Client: The target is an H-type lectin domain-containing protein from Salinispora.

Target sequence: MTHWQSGMYITPARLGERESDEVAVSFVDLTSHTQVVTFAAPFAAPPHVSTQIVSGSGAAARWESRPINISTTGFTLFLYRGDGSVSPSTWTDVPVQWIAVL

Starting nanobody: EVQLVESGGGLVQAGGSLRLFCAASGFTFDNSVTAWLRQAPGKRREWVAYIIGAGDTIYADSVRDRFTISRDNAKNTVSLQMNSLKPEDTAIYFCAARRIGTSSVETPGGDFEHWGQGTQVTVSS

Structure prediction before any mutation:
């Protein structure tokens, strides 16, 4: 356990580098969708990424999210129908949250 | 011109195995969104398996543990190994693909840019 002292600053090695945001996703009549997410600043190595569709409308109810192609500069958000359906959906500003942690 | 051509379909007895192949010309499967889909008579088309990006795979619940999608970047092919086949797997199987990007392009037949003509798989009891 690190022993804290007065005036000590926190560095990435002690707290870990991280970035998070929310993207508003829109598309018409799709059963899957890809969207590039670019980090505001690059990580020293590809981070661990988690994504979550924020449930706020029925349009997204059967969908799942997955980060793919994770790199130091970003990742691709992959959205798809989790139930095997190819019945399309239209999304209007559906929020998808993500967090990246080195 | 992009072409996707499926092969490997046929008649097989229940419990048997079959391997489908999808070959592309004018399109590279590496770092793409590629799927196998199927349509049984009188039913809606459904996706069966995805292989996406650097090689991540996703399976529909009905085929998980029985089917395996794979990609050979050197040969520019995607394949579907189908084991423990059941009569309900009888369908026309389609290979479909599109590029990864920040926007979706509407194309005939849904959200894939390119489609094969399909290959018939018939599983007899």
């Amino acid at each position: 356990m690190t022993h804290w002292q007065s005036g000590m600053y926190i560095t990435p090695a002690r707290l870990g580098e991280r970035e998070s945001d929310e993207v508003a996703v829109s598309f018409v009549d799709l059963t899957s969708h890809t969207q590039v997410v670019t980090f505001a600043a690059p990580f020293a190595a590809p981070p661990h990424v988690s994504t979550q569709i924020v449930s706020g409308s029925g349009a997204a109810a059967r969908w799942e999210s997955r980060p793919i192609n994770i790199s130091t500069t970003g990742f691709t958000l992959f959205l798809y129908r989790g139930d095997g359906s190819v019945s399309p959906s239209t999304w209007t500003d559906v929020p998808v949250q993500w967090i990246a942690v080195l | 011109e992009v072409q996707l051509v499926e092969s490997g379909g046929g008649l097989v007895q229940a419990g048997g195995s079959l391997r489908l192949f999808c070959a592309a010309s004018g399109f590279t499967f590496d770092n793409s969104v590629t799927a196998w889909l199927r349509q049984a008579p009188g039913k809606r088309r459904e996706w069966v398996a995805y292989i996406i990006g650097a090689g991540d795979t996703i399976y529909a619940d009905s085929v998980r543990d029985r089917f395996t999608i794979s990609r050979d970047n050197a040969k520019n092919t995607v394949s579907l190994q189908m084991n423990s086949l059941k009569p309900e797997d009888t369908a026309i199987y389609f290979c479909a693909a599109r590029r990864i990007g920040t926007s979706s392009v509407e194309t005939p037949g849904g959200d894939f840019e390119h489609w094969g003509q399909g290959t018939q798989v018939t599983v007899s009891s």

Consultant: The structures and binding effects here are all model predictions, so experiments could show something different.

Client: Is the I52Y mutant predicted to bind more strongly or more weakly than the starting parent?

Consultant: Far more weakly. The binder's I52, in CDR2, rests against the target's I68 and F78. With tyrosine there, no reliable bound arrangement emerges. A larger ring with a polar tip probably fits this hydrophobic spot poorly.

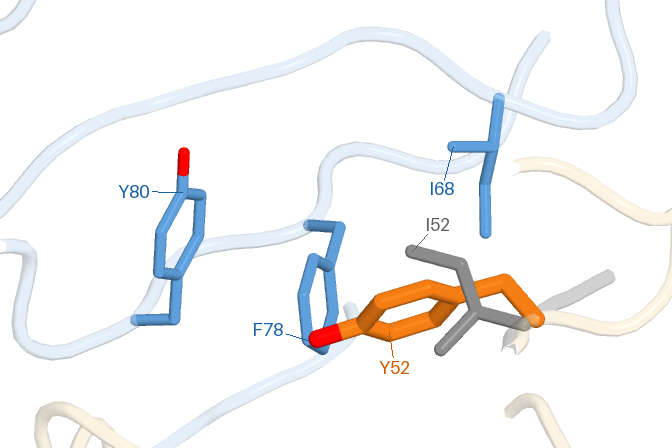
I52Y laid onto the parent's pose, with the old side chain gray, the new one orange and target residues I68, F78 and Y80 blue. Each close-up shows one of several predicted models, with close polar atoms joined by dashes; the description keeps to bonds found in a majority of the models.

Client: Good or bad for predicted binding: I58D?

Consultant: Very bad. I58 in CDR2 lies against the target's R66, F78 and Y80, and the mutant cannot be placed with confidence. Aspartate might seem a partner for arginine, but burying its charge beside two aromatic rings likely costs more than that pairing could repay.

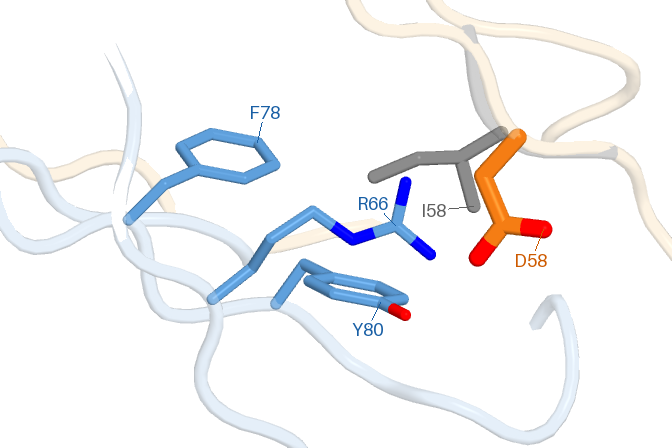
I58D laid onto the parent's pose, with target residues R66, F78 and Y80.

Client: If I drop E106H from the panel, would I miss a better binder?

Consultant: No, predicted binding declines. E106 in CDR3 has no consistent contact with the target, yet histidine leaves the binding mode uncertain. The contacts don't explain this, though an effect on loop shape or charge is possible.

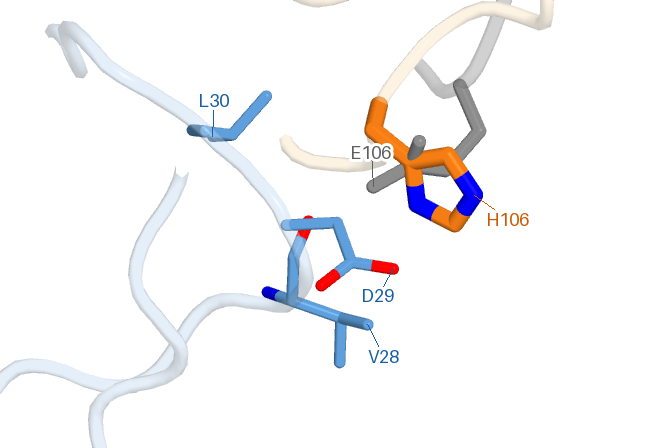
E106H with target residues V28, D29 and L30.

Client: Would G101P count as an affinity-maturing edit?

Consultant: Yes, predicted affinity rises greatly, and this mutant becomes the parent. G101 in CDR3 makes a backbone hydrogen bond to the target's T34, whereas proline only grazes T34 and V36. Elsewhere, the binder's S104 now meets target V36 and its G109 pairs backbone to backbone with target T34, while its R44 loses a hydrogen bond to target S87. Proline restricts the backbone, so it may hold the loop in a shape that places other residues well.

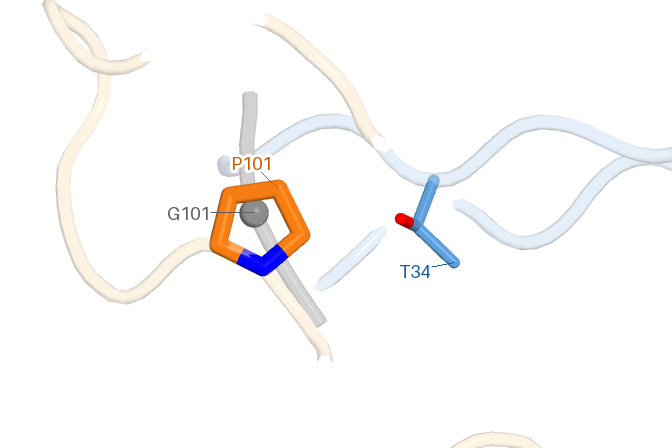
G101P with target residue T34.

Client: Pick the word for the A54E mutant's predicted binding: stronger or weaker?

Consultant: Neither; it is about equal, so the parent keeps alanine. This CDR2 position hydrogen-bonds to the target's N69 through its backbone, and glutamate does the same. That may be why the side chain makes little difference.

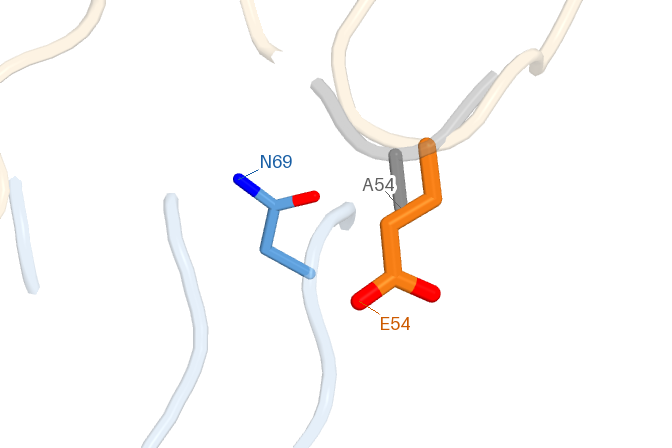
A54E with target residue N69.

Client: Is R98L good or bad for binding?

Consultant: Bad, by the prediction. R98 in CDR3 hydrogen-bonds to the target's S32 and T34. Leucine only brushes S32, and the binder's S104 loses its contact with target V36. A shorter side chain that cannot form hydrogen bonds seems a poor match for these polar residues.

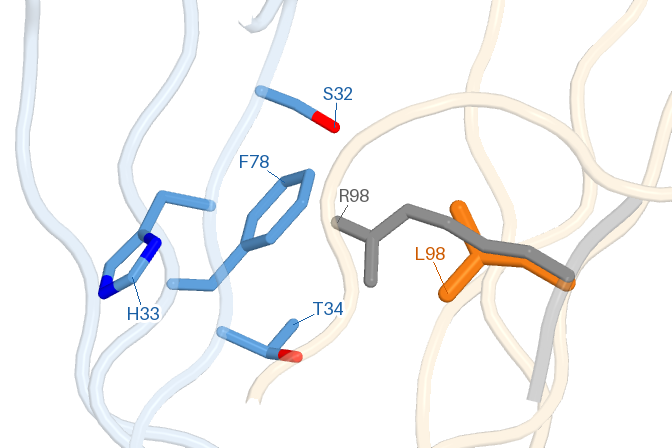
R98L with target residues S32, H33, T34 and F78.

Client: Suppose I leave out I58W. Am I passing up a better binder?

Consultant: No, computed binding falls sharply. Isoleucine's fit against the target's R66, F78 and Y80 gives way to an uncertain placement of the binder. Tryptophan is hydrophobic too, but probably too bulky for this space.

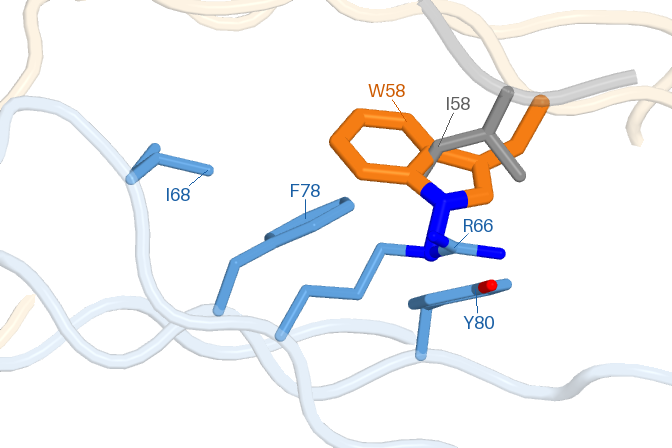
I58W with target residues R66, I68, F78 and Y80.

Client: Would I58L mature affinity?

Consultant: No, it erodes predicted affinity. Leucine reaches the same target residues, R66, F78 and Y80, so the contacts alone don't account for the decline. Isoleucine branches closer to the backbone, and that shape may fill the space better or steady the binder's strand.

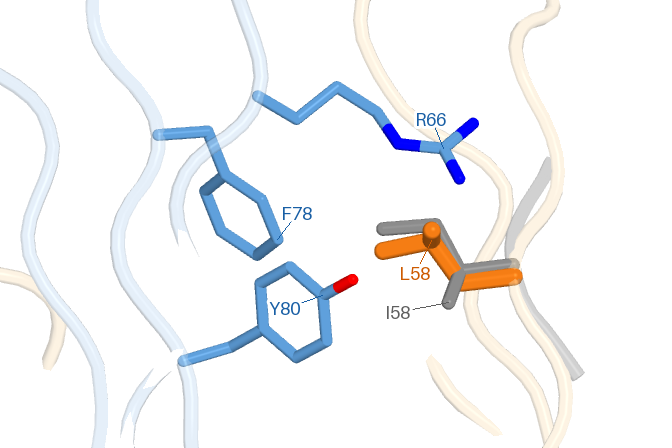
I58L with target residues R66, F78 and Y80.

Client: Stronger or weaker with I100H?

Consultant: Much weaker, as modelled. In the parent, I100 in CDR3 lightly touches the target's I68, N69 and T76. Histidine hydrogen-bonds to N69 and T76 and presses against T76. The binder's P101 also settles onto target T34, while its D111 loses a bond to the backbone of target T31. The added contacts don't explain the result; perhaps they fail to repay the cost of stripping water from histidine.

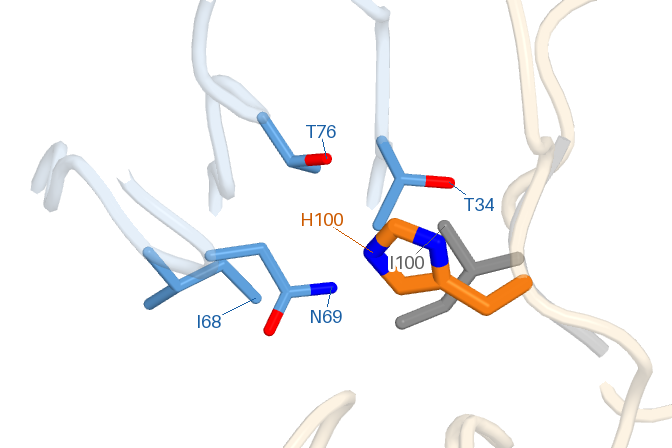
I100H with target residues T34, I68, N69 and T76.

Client: Good or bad for predicted binding: Y50F?

Consultant: Neither, and tyrosine stays. Y50 in CDR2 sits against the target's F78, and phenylalanine meets both F78 and Y80. The aromatic ring appears to do the work, with little help from the hydroxyl.

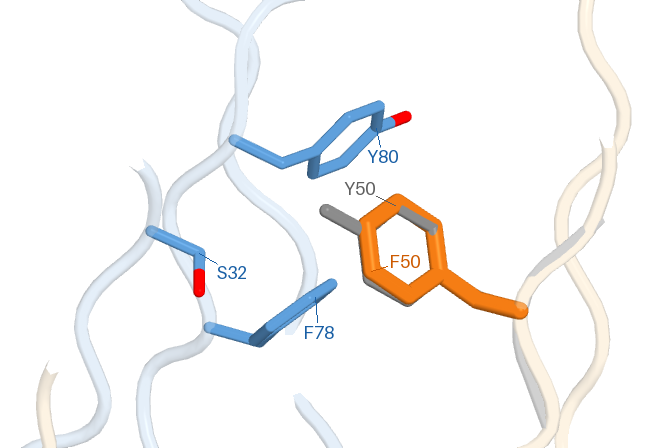
Y50F with target residues S32, F78 and Y80.

Client: Would dropping V33H mean missing a better binder?

Consultant: No, it is expected to bind far worse. V33 in CDR1 leans on the target's F78, and with histidine there is no dependable pose. A larger, more polar side chain may crowd the other binder residues gathered around that ring.

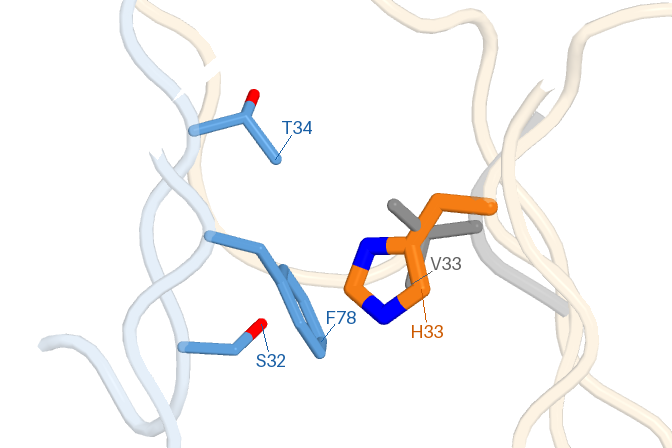
V33H with target residues S32, T34 and F78.

Client: Is I58P an affinity-maturing edit?

Consultant: No, predicted affinity drops steeply. Proline keeps isoleucine's contacts with the target's R66 and Y80 but loses F78, and the binder's neighboring T57 loses its backbone hydrogen bond to R66. New contact between binder D56 and target R66, and a backbone bond between binder D111 and target S32, don't make up the difference. Proline probably distorts this stretch of backbone while covering less of the aromatic patch.

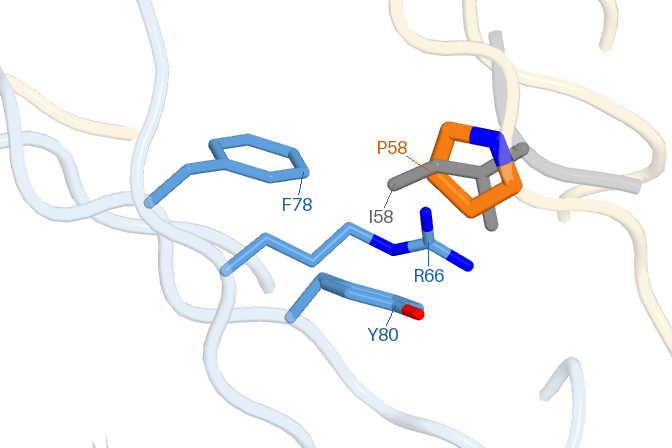
I58P with target residues R66, F78 and Y80.

Client: Which word fits the N31H mutant's binding, stronger or weaker?

Consultant: Weaker, by a wide predicted margin. N31 in CDR1 hydrogen-bonds to the target's N69, which histidine hardly touches. The backbone bond from binder A54 to N69 also goes, as does the contact of binder S104 with target V36. Histidine can form hydrogen bonds, but its ring apparently lacks the geometry needed here.

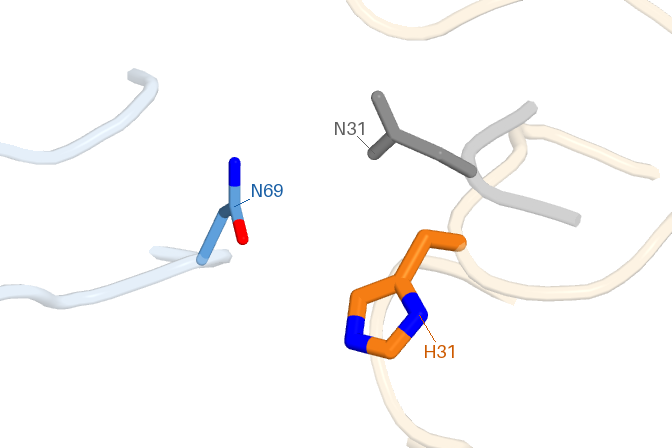
N31H with target residue N69.

Client: Is P101L good or bad for binding?

Consultant: Very bad in the prediction. The binder's P101 skims the target's T34 and V36, while leucine skims only T34 and the binder shifts position. The contacts that came with proline, binder S104 to target V36 and binder G109 to target T34, disappear. This supports the idea that proline helps through loop shape more than hydrophobicity.

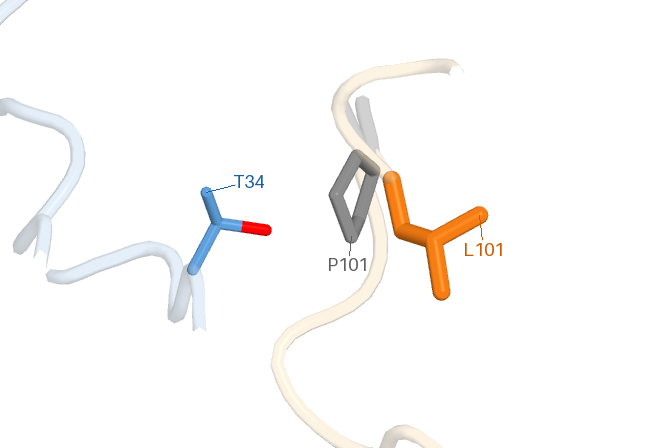
P101L with target residue T34.

Client: If D111L comes off the panel, do I lose a better binder?

Consultant: No, modelled binding is far poorer. D111 in CDR3 lies against the target's L30 and hydrogen-bonds to the side chain and backbone of its T31. Leucine merely rests on T31. The binder's P101 gains contact with target T34, but its G109 loses the backbone pairing there. Aspartate likely provides a polar anchor that leucine cannot replace.

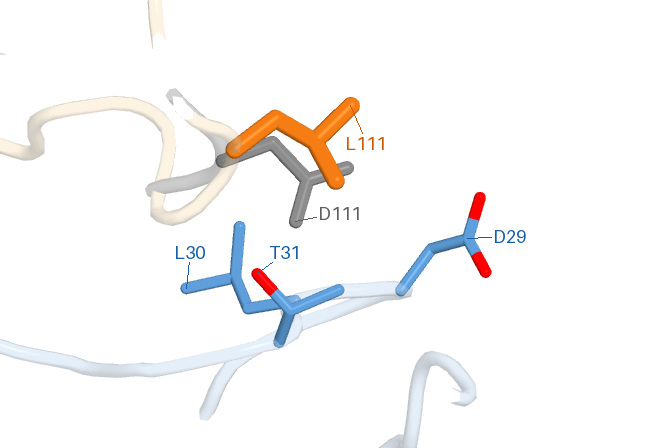
D111L with target residues D29, L30 and T31.

Client: Would I100N be considered affinity-maturing?

Consultant: No, it badly erodes predicted affinity. Isoleucine's light touch on the target's I68, N69 and T76 becomes an equally light one on T34, N69 and T76. Binder R44 regains its bond to target S87, and binder P101 sits more firmly on target T34 and V36, so the contacts offer no clear cause. Since histidine also fares poorly, this position may prefer a nonpolar side chain.

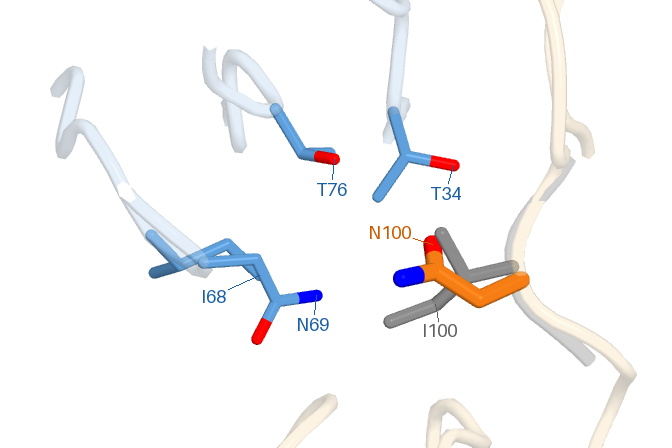
I100N with target residues T34, I68, N69 and T76.

Client: And I58D on the parent that carries P101: stronger or weaker?

Consultant: Again far weaker in the prediction. Where isoleucine nestles against the target's R66, F78 and Y80, aspartate yields no trustworthy pose. The proline in CDR3 doesn't seem to offset placing a charge on this largely hydrophobic patch.

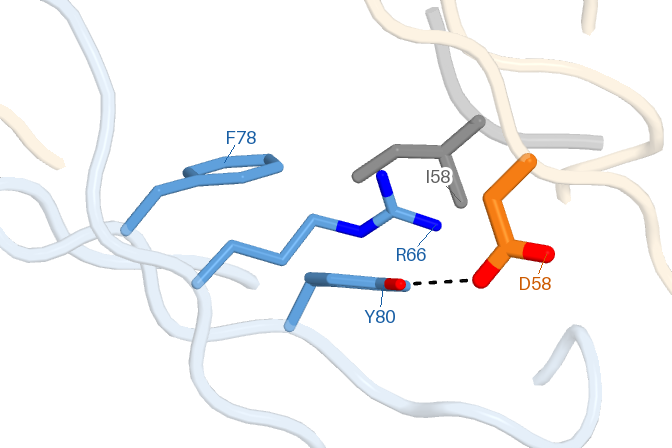
I58D with target residues R66, F78 and Y80.

Client: Good or bad for predicted binding: R98Y?

Consultant: Good, and this mutant becomes the parent. The binder's R98 hydrogen-bonds to the target's S32 and T34; tyrosine keeps a bond to S32 and lies against T34, although binder D111 loses its bond to the backbone of target T31. Tyrosine probably suits the spot by combining a broad ring with a hydrogen-bonding tip, both of which leucine lacks.

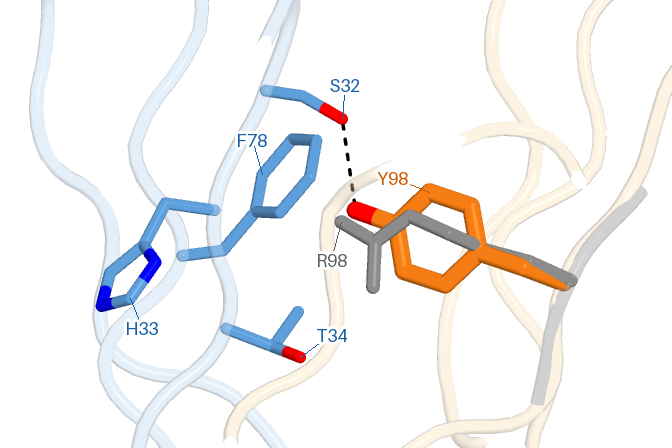
R98Y with target residues S32, H33, T34 and F78.

Client: Which design ranks best overall?

Consultant: The one carrying G101P and R98Y. It is predicted to bind far better than the start, with a confidently modelled interface.

Final sequence: EVQLVESGGGLVQAGGSLRLFCAASGFTFDNSVTAWLRQAPGKRREWVAYIIGAGDTIYADSVRDRFTISRDNAKNTVSLQMNSLKPEDTAIYFCAAYRIPTSSVETPGGDFEHWGQGTQVTVSS

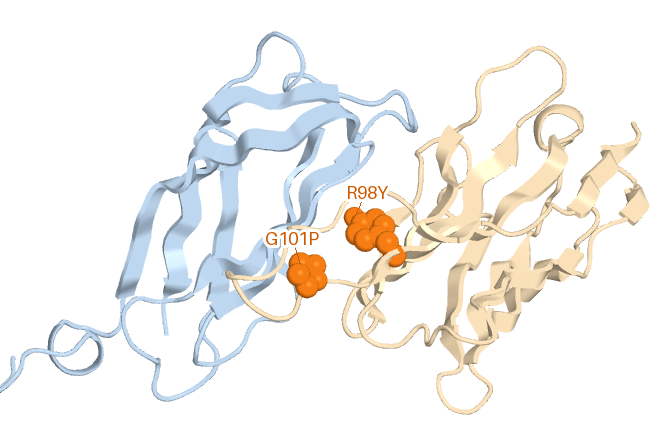
The whole final complex, with the target pale blue, the binder pale orange and the side chains from G101P and R98Y as orange spheres.

Client: So what does this target want from a binder?

Consultant: The predictions favor closely fitted hydrophobic side chains over the target strands bearing I68, F78 and Y80. On the binder, that means V33, I52 and I58, where even leucine falls short, plus tyrosine or phenylalanine at 50. The framework's W47 also covers target Y80 and the following loop, though no mutant tests it.

Around that patch, they favor polar anchors: binder N31 for target N69, and binder D111 for target T31. In CDR3, they prefer tyrosine at 98 against target S32 and T34, isoleucine at 100 and glutamate at 106. Proline is preferred at 101, where it appears to position the binder's S104 and G109 against the target strand bearing T34 and V36.

They argue against charge or extra bulk on the hydrophobic patch, proline at binder position 58, polar replacements at 100, and leucine in place of the hydrogen-bonding side chains at 98 and 111. Added contacts alone are no assurance of better predicted binding.